# Tuning a nanobody against an HD domain-containing protein

The target is an HD domain-containing protein from a Marinimicrobia bacterium: MKYLWENNKELVNQLQRESKLFHSSIHGFKHWRTVEKNGLYLSQFNGGDPLVISHFAYFHDCMRVNEHRDDGHGLRGGKYALKNKDILELNEHQLDLLYKACTGHTGGRNPSCDTIACCWDADRLDIIRVDAKPDLQWYNTDVARDMVIKNDFTPIDN

The starting nanobody, numbered sequentially rather than by an antibody scheme: EVQLVESGGGLVQAGGSLRLSCAASGSIFSTSYVGWYRQAPGKQRVVVASIGSDGTAHYSNSVKGRFTISRDNAKNTVYLQMNSLKPEDTAVYYCWLKTRSGNQYWGQGTQVTVSS

Predicted complex (target, then binder):
């Protein structure tokens, strides 16, 4: 499977038009591509649905309005994904997982399945590397936890 | 510059075993992450197994319990022991090395074909 940004140009163009922070170096398209790369890597070890993980990367933060505290942005991202379902090649179960992954991604710690675990770990691996010491309690996949324990992110670095 | 050379591929019947080897040139092997990826016809290259410099190994769900990755730092070599092979394991297997500075290196690939 190729990356979503290569496979769905229509979606990328729509996000560029509608996402306030699309060009942000912290929470924008660059971050989203990194989250997709991380999540697909984790899922090959952990399991989980790679299509949902790829879409999570682009929707989880797409409705942020600032770079700081932004209560509810995950819910807004999830709702935006459902609103745009006609340009997503996802079935009803996949859409439900995407919605749940987005809605819970900021504060969630106990993902309900492998797909959501990969989504949240993938995001947290990028944001934590930038700003803060990682806290192991926020990570659920074996590979992500190993990287956090060792403070060594070589497998996902570029 | 790091060069990676795979060996050990071939044709094997389902249920059989193969051992892949990958020899690395240069001095950076012992501090690098190394592993195996595979690419089946018409599909993207995906990770099979990885092993860190401390020997910690991770496996894709499709190979857990059947494949074992190991490394010998004295020989600059990483191995993949593949047991209980299935036709869906048929692919070109690539050795992969990633340095702590983020540089990636790939071998030329070795074909593994599992007949039913």
């Amino acid at each position: 499977m190729k990356y979503l940004w290569e496979n769905n140009k229509e979606l990328v163009n729509q996000l560029q038009r509608e996402s306030k922070l699309f060009h942000s170096s912290i929470h924008g398209f660059k971050h989203w591509r990194t989250v997709e790369k991380n999540g697909l890597y984790l899922s090959q070890f952990n399991g989980g649905d790679p299509l949902v993980i790829s879409h999570f990367a682009y929707f989880h933060d797409c409705m942020r309005v600032n770079e700081h505290r932004d209560d509810g942005h995950g819910l807004r991202g999830g709702k935006y994904a459902l609103k745009n379902k006609d340009i997503l090649e996802l079935n009803e179960h996949q859409l439900d997982l995407l919605y749940k992954a987005c809605t819970g991604h900021t504060g969630g710690r106990n993902p309900s399945c492998d797909t959501i675990a990969c989504c949240w770990d993938a995001d947290r691996l990028d944001i934590i590397r930038v700003d803060a010491k990682p806290d192991l309690q926020w990570y659920n996949t074996d590979v992500a936890r190993d990287m956090v324990i060792k403070n060594d992110f070589t497998p996902i670095d570029n | 510059e790091v060069q990676l050379v795979e060996s050990g591929g071939g044709l094997v019947q389902a249920g059989g075993s193969l051992r892949l080897s990958c020899a690395a040139s240069g001095s950076i092997f012992s501090t690098s992450y190394v592993g195996w990826y595979r690419q089946a016809p018409g599909k993207q290259r995906v990770v099979v197994a990885s092993i860190g410099s401390d020997g910690t190994a991770h496996y894709s769900n499709s190979v857990k319990g059947r494949f074992t990755i190991s490394r010998d730092n004295a020989k600059n070599t990483v191995y993949l022991q593949m047991n209980s092979l299935k036709p869906e394991d048929t692919a070109v297997y690539y050795c992969w090395l990633k340095t702590r500075s983020g540089n990636q290196y790939w071998g030329q690939g070795t074909q593994v074909t599992v007949s039913s």

None of these binders has been made or tested, so every structure and binding effect here is a prediction.

## 1. Y33F and R100L

Adding Y33F and R100L to the binder should make binding much weaker. In the parent sequence, Y33 in CDR1 hydrogen-bonds to target D152 and rests against D152, T154 and P155, while R100 in CDR3 forms a salt bridge with the same aspartate. The swaps remove both polar groups, and the candidate cannot be placed reliably on the target. Either loss could be responsible.

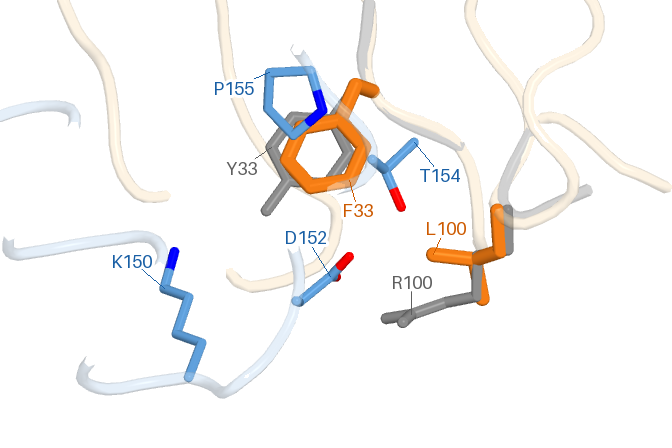
Y33F and R100L, with old side chains in gray, new ones in orange, and target K150, D152, T154 and P155 in blue. Only one of the repeated predictions is pictured each time, with dashes for its possible hydrogen bonds; the discussion ignores those that don't recur across predictions.

## 2. K98N

In the K98N variant, predicted recognition of the target is far poorer. K98 in CDR3 lies along target T154 and D157 and hydrogen-bonds to their backbone. With asparagine, no convincing complex emerges. This shorter, neutral side chain probably cannot reach the same partners, and the parent sequence keeps its lysine.

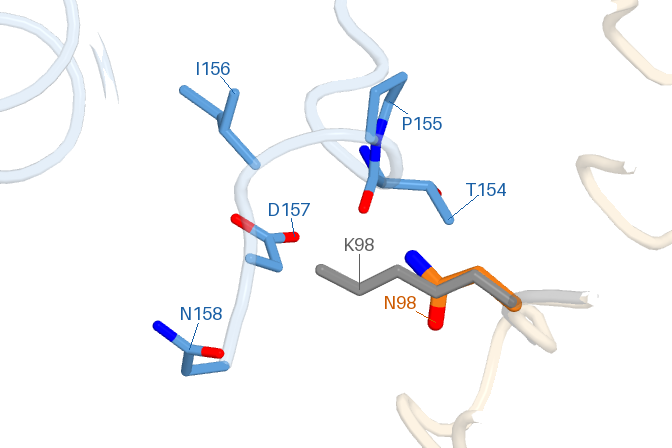
K98N beside the target stretch from T154 to N158.

## 3. T56E and K98Y

In the presence of T56E and K98Y, modelled binding appears greatly diminished. T56 in CDR2 normally hydrogen-bonds to target K150, while binder K98 holds the target backbone at T154 and D157. Glutamate might seem a natural partner for K150, but the candidate has no dependable bound position. Losing K98 may be enough to explain this, though the pairing leaves T56E unjudged.

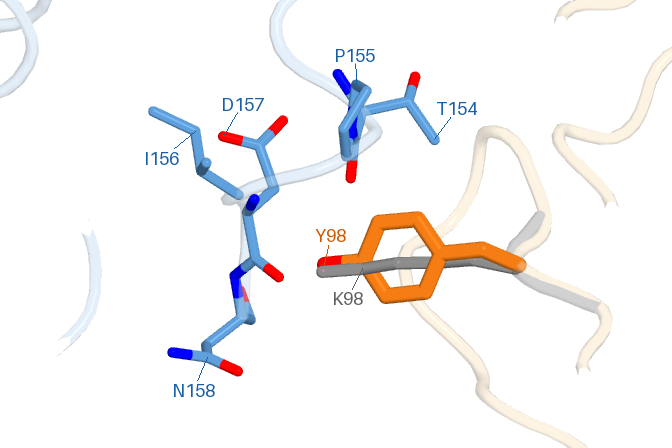
K98Y with target T154, P155, I156, D157 and N158.

## 4. Y33E

Introducing Y33E should weaken binding severely. The binder gives up the ring that covers target T154 and P155, along with its hydrogen bond to D152, and its placement becomes uncertain. A likely further cost is that glutamate brings a negative charge toward that aspartate.

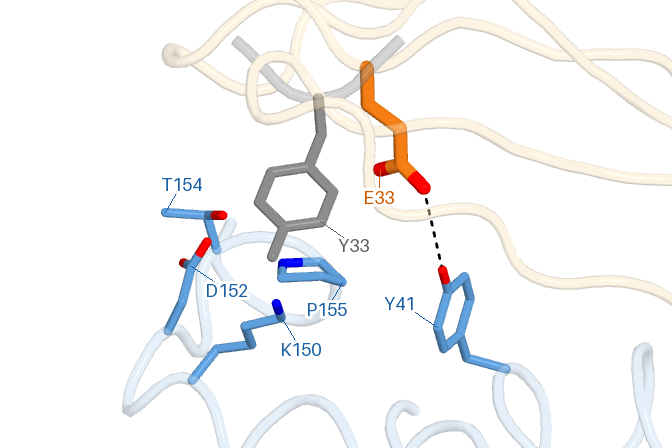
Y33E among target Y41, K150, D152, T154 and P155.

## 5. T56D and Y59W

In the variant carrying T56D and Y59W, recognition is expected to be much poorer. Both sites are in CDR2, where T56 hydrogen-bonds to target K150 and Y59 only grazes target Q44 and F45. There is no trustworthy model of the new complex to show whether added charge or added bulk is the trouble. The starting design remains the parent sequence.

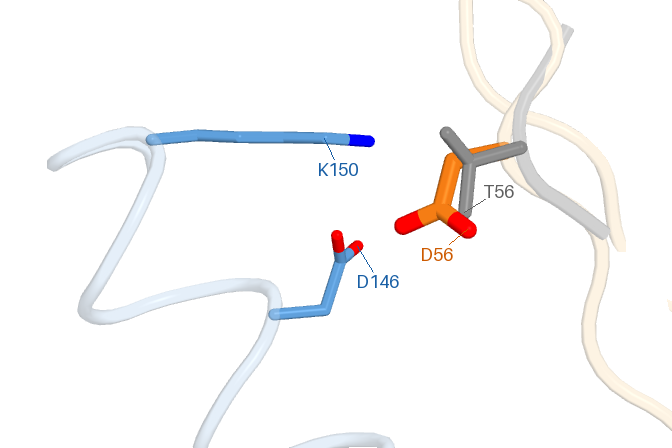
T56D near target D146 and K150.

## 6. R100K and Q104E

With R100K and Q104E present, predicted binding appears enhanced. In CDR3, position 100 exchanges its salt bridge to target D152 for light contact with D152, T154 and D157, though it stays positively charged. Position 104 has no lasting contact before or after.

Elsewhere, binder D54 settles against target K150, but binder K64 and K98 each lose a hydrogen bond to the target backbone. These contacts do not explain the gain, and neither swap can take sole credit. Both enter the parent sequence.

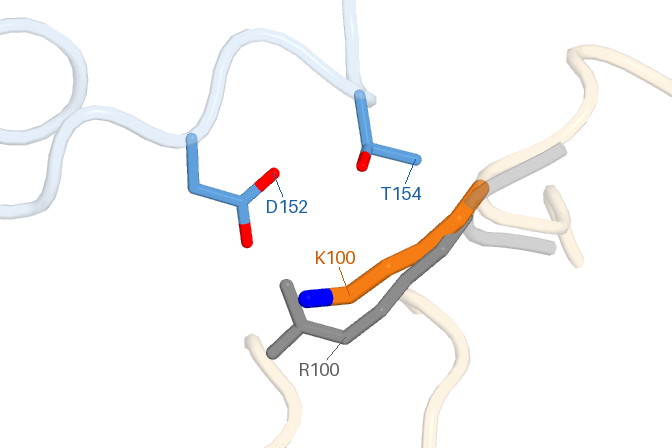
R100K next to target D152 and T154.

## 7. K100G

Putting K100G into the binder should make binding far weaker. K100 only brushes target D152, T154 and D157, yet with glycine there is no reliable docked arrangement. Its charge may matter at a distance from the two aspartates, or glycine may make CDR3 too flexible. The lysine stays.

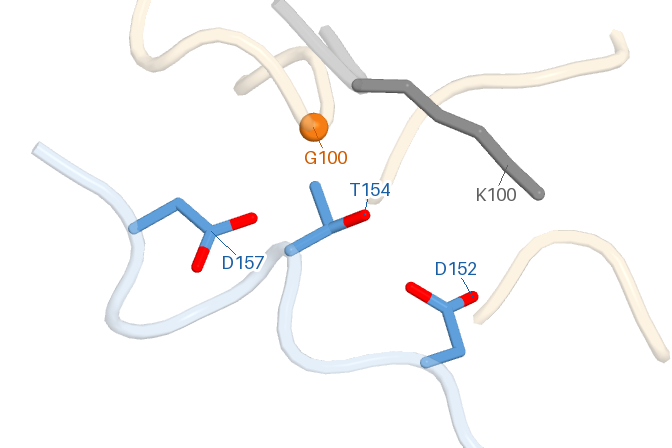
K100G with target D152, T154 and D157.

## 8. T99I

In the T99I variant, computed recognition of the target is better. Threonine and isoleucine at this CDR3 site both make only glancing contact with target T154. Farther away, the binder's framework Q44 gains packing and a hydrogen bond with target K2. Isoleucine may help shape the loop, but the local contacts offer no clear explanation. The swap is carried forward.

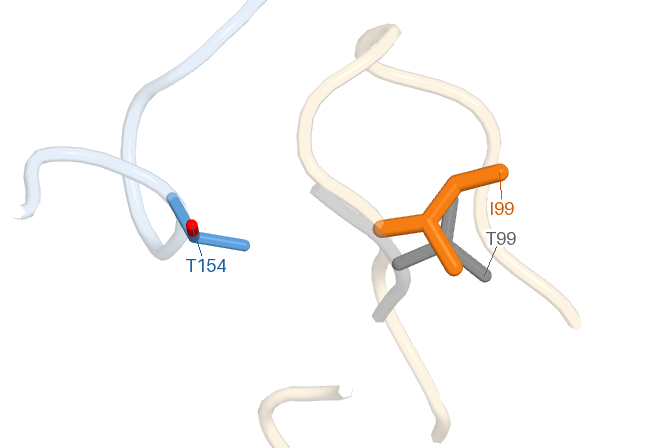
T99I beside target T154.

## 9. S101N

In the presence of S101N, binding appears stronger in the prediction. S101 in CDR3 scarcely reaches target N158, whereas N101 hydrogen-bonds through its own backbone to target D157. Binder K98 leaves target P155, regains its bond to the T154 backbone and forms a salt bridge with D157. It also moves clear of the like-charged target K37.

Because the new bond at 101 uses the main chain, the benefit plausibly comes from a better-seated loop. N101 joins the parent sequence.

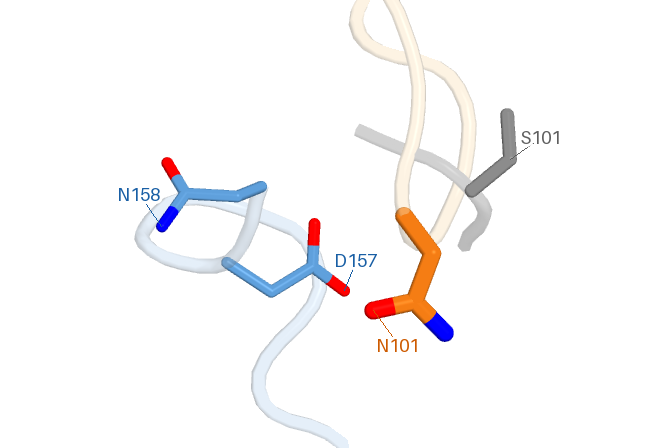
S101N alongside target D157 and N158.

## 10. D54S

Adding D54S to the binder should tighten binding. D54 in CDR2 leans on target K150 and forms a salt bridge with it; serine keeps the contact without the charge pair. Exposed salt bridges often contribute little, and shedding a negative charge may suit a surface that also carries D146 and D152. That reading is an inference, since no new contact accounts for the gain. S54 is kept.

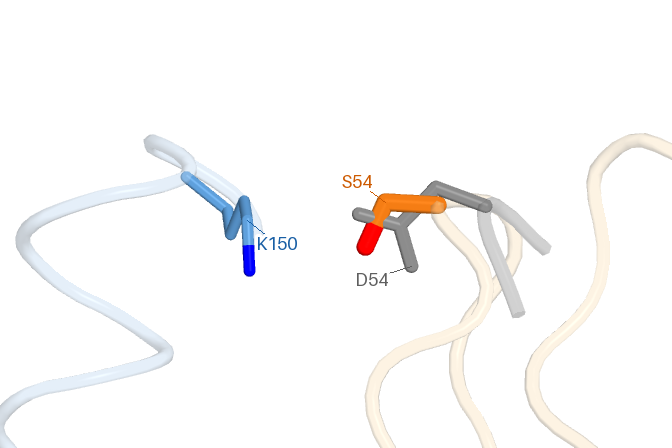
D54S next to target K150.

## 11. Y59W and K100R

In the variant with Y59W and K100R, recognition is predicted to be far poorer. Like tyrosine, tryptophan at 59 just skims target F45, and arginine at 100 rests on target T154 as lysine does. Binder N101 gains contact with target D157, while framework N61 loses its hydrogen bond to the backbone of target N46. Such small changes leave the large drop unexplained, and neither swap is retained.

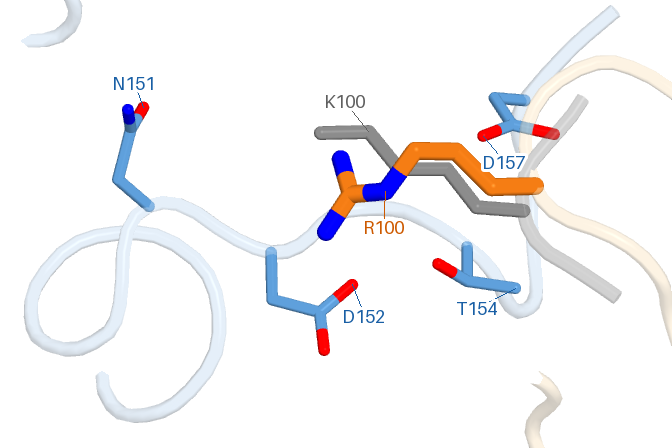
K100R with target N151, D152, T154 and D157.

## 12. K100N

With K100N in place, modelled binding appears sharply diminished. Lysine sits against target T154, whereas asparagine makes only faint contact with T154 and D157. Binder H58 and N61 also lose hydrogen bonds to target D146 and N46, respectively, and new framework contacts do not compensate. Together with K100G, this suggests that position 100 needs length, positive charge or both. The parent sequence is unchanged.

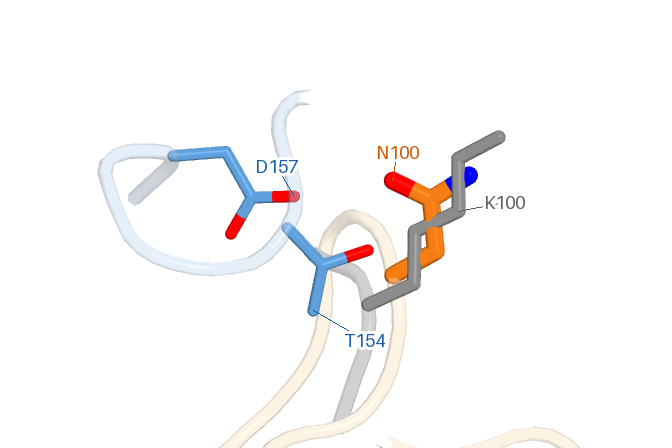
K100N near target T154 and D157.

## 13. S50K and T56S

Introducing S50K and T56S should loosen binding considerably. In CDR2, K50 keeps serine's contact with target F45 and adds a hydrogen bond to target Q44. Position 56 leaves target D146 and K150 to bond with D152. The whole binder shifts, losing framework hydrogen bonds from V47 and N61, as well as H58's packing on target D146. The new bonds may not repay that disruption, and the pair is dropped.

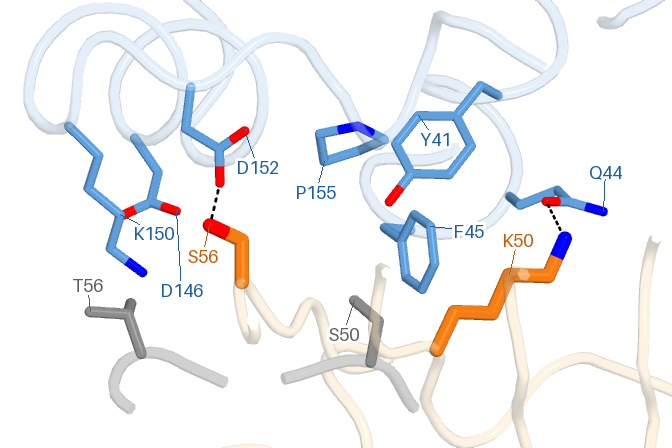
S50K and T56S amid target Y41, Q44, F45, D146, K150, D152 and P155.

## 14. H58S

In the H58S variant, expected recognition is much poorer. H58 in CDR2 nestles among target F45, D142, V143 and D146 and hydrogen-bonds to D146. Serine retains only the F45 contact. Histidine offers both a flat packing surface and polar nitrogens, which probably suits this partly hydrophobic, partly acidic patch. H58 stays.

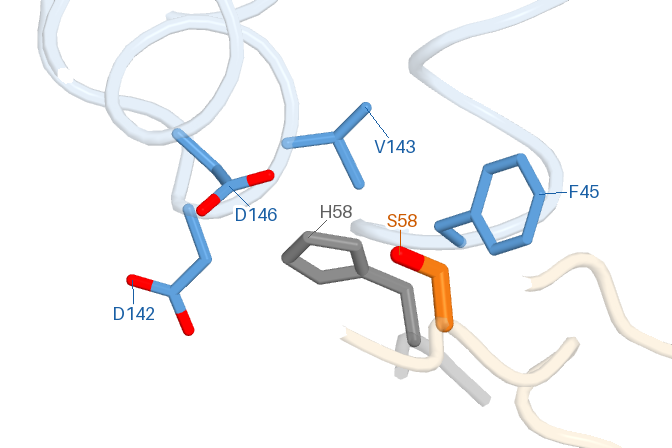
H58S facing target F45, D142, V143 and D146.

## 15. Y33R and K100R

In the presence of Y33R and K100R, computed binding appears enhanced. Where Y33 lies on target T154 and P155, R33 extends along P155, I156 and D157 and hydrogen-bonds to the backbone of P155 and D157. Arginine's long reach and hydrogen-bond donors are well suited to exposed carbonyls. Position 100 moves from target T154 to marginal contact with D157 and N158.

The binder also repositions. Its Y37 now bonds to target Q44, and the backbones of its S53 and S54 bond to target T154, while hydrogen bonds from binder V47 to target Q44 and binder T56 to target K150 disappear. R33 has the more conspicuous contacts, but the gain belongs to the pair, and both enter the parent sequence.

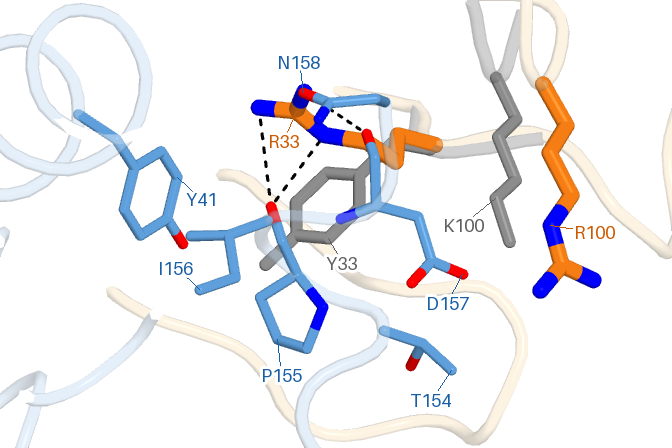
Y33R and K100R with target Y41 and T154 through N158, the old binder overlaid on the new pose.

## 16. R33Y and G52K

Adding R33Y and G52K should make binding much weaker. Tyrosine returns to target D152, T154 and P155, giving up arginine's bonds to the backbone. In CDR2, G52 lightly touches target T154 and P155, whereas K52 forms a salt bridge with target D146 but approaches the positive K150. The binder shifts, and its Y37, S53 and S54 lose their hydrogen bonds. Crowding, repulsion or the missing arginine could each contribute, and neither swap is kept.

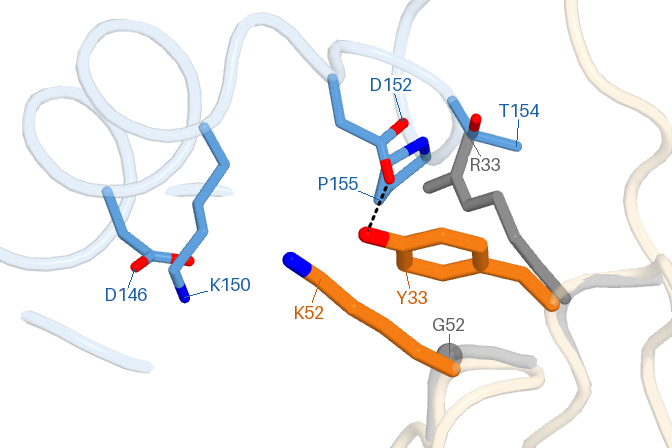
R33Y and G52K with target D146, K150, D152, T154 and P155, the old binder overlaid on the new pose.

## 17. R100Y

In the R100Y variant, predicted recognition falls steeply. R100 sits at the fringe of target D157 and N158, yet tyrosine leaves the candidate without a credible bound structure. Since a large neutral residue fails as the smaller ones do, positive charge seems the likelier requirement. R100 is retained.

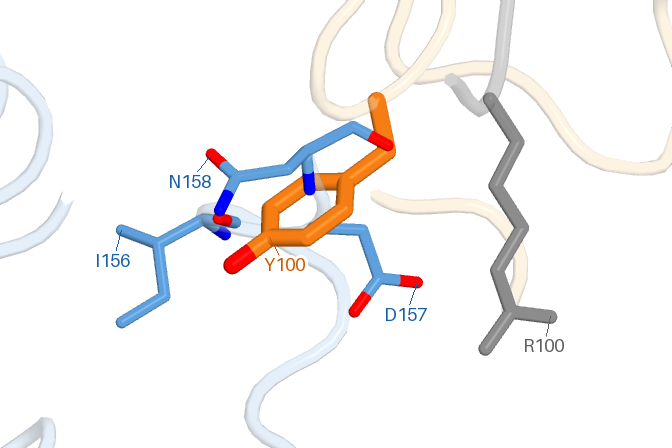
R100Y beside target I156, D157 and N158.

## What this target wants from a binder

The best design is candidate 15: EVQLVESGGGLVQAGGSLRLSCAASGSIFSTSRVGWYRQAPGKQRVVVASIGSSGTAHYSNSVKGRFTISRDNAKNTVYLQMNSLKPEDTAVYYCWLKIRNGNEYWGQGTQVTVSS

It carries Y33R, D54S, T99I, S101N and Q104E, with position 100 back at its original arginine. It is predicted to bind far better than the starting nanobody, through a confidently modelled interface.

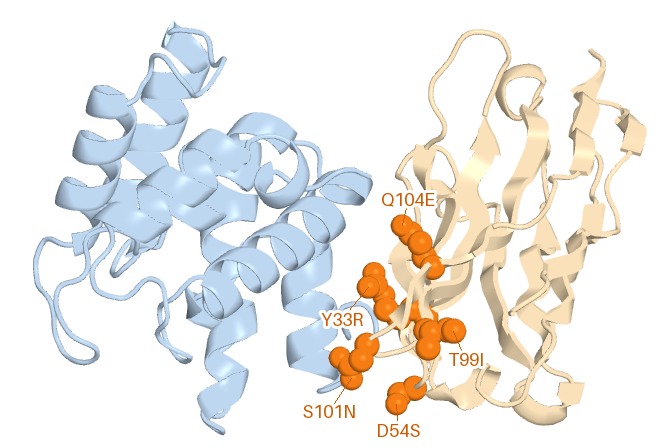
The final complex, with the target in pale blue, the binder in pale orange and side chains that differ from the start as orange spheres.

On the target's helices, the predictions favor a polar ring at binder position 58. H58 hydrogen-bonds to target Y41 and D146 and packs among F45, V143, M147 and the nearby loop residue P155. The framework assists, with Y37 bonding to target Q44 and hydrophobic V47 resting on target Q44 and F45.

Along the target's acidic terminal loop, they favor hydrogen bonds, often involving backbone. Binder R33 supplies a long positive donor for target P155 and D157, and binder N101 pairs main chain to main chain with target N158. Small neutral residues suit the neighboring part of CDR2, where S53 and S54 meet target T154 and T56 meets target D152.

The predictions also favor lysine or arginine at binder position 100, despite its sparse contacts, and lysine at 98, although that site is probed only in the starting design. They disfavor an acid at 33, a small residue at 58 and a neutral one at 100. Acids at 56, tryptophan at 59 and lysine at 50 or 52 deserve caution, but each appears only alongside another swap, so its own cost is unknown.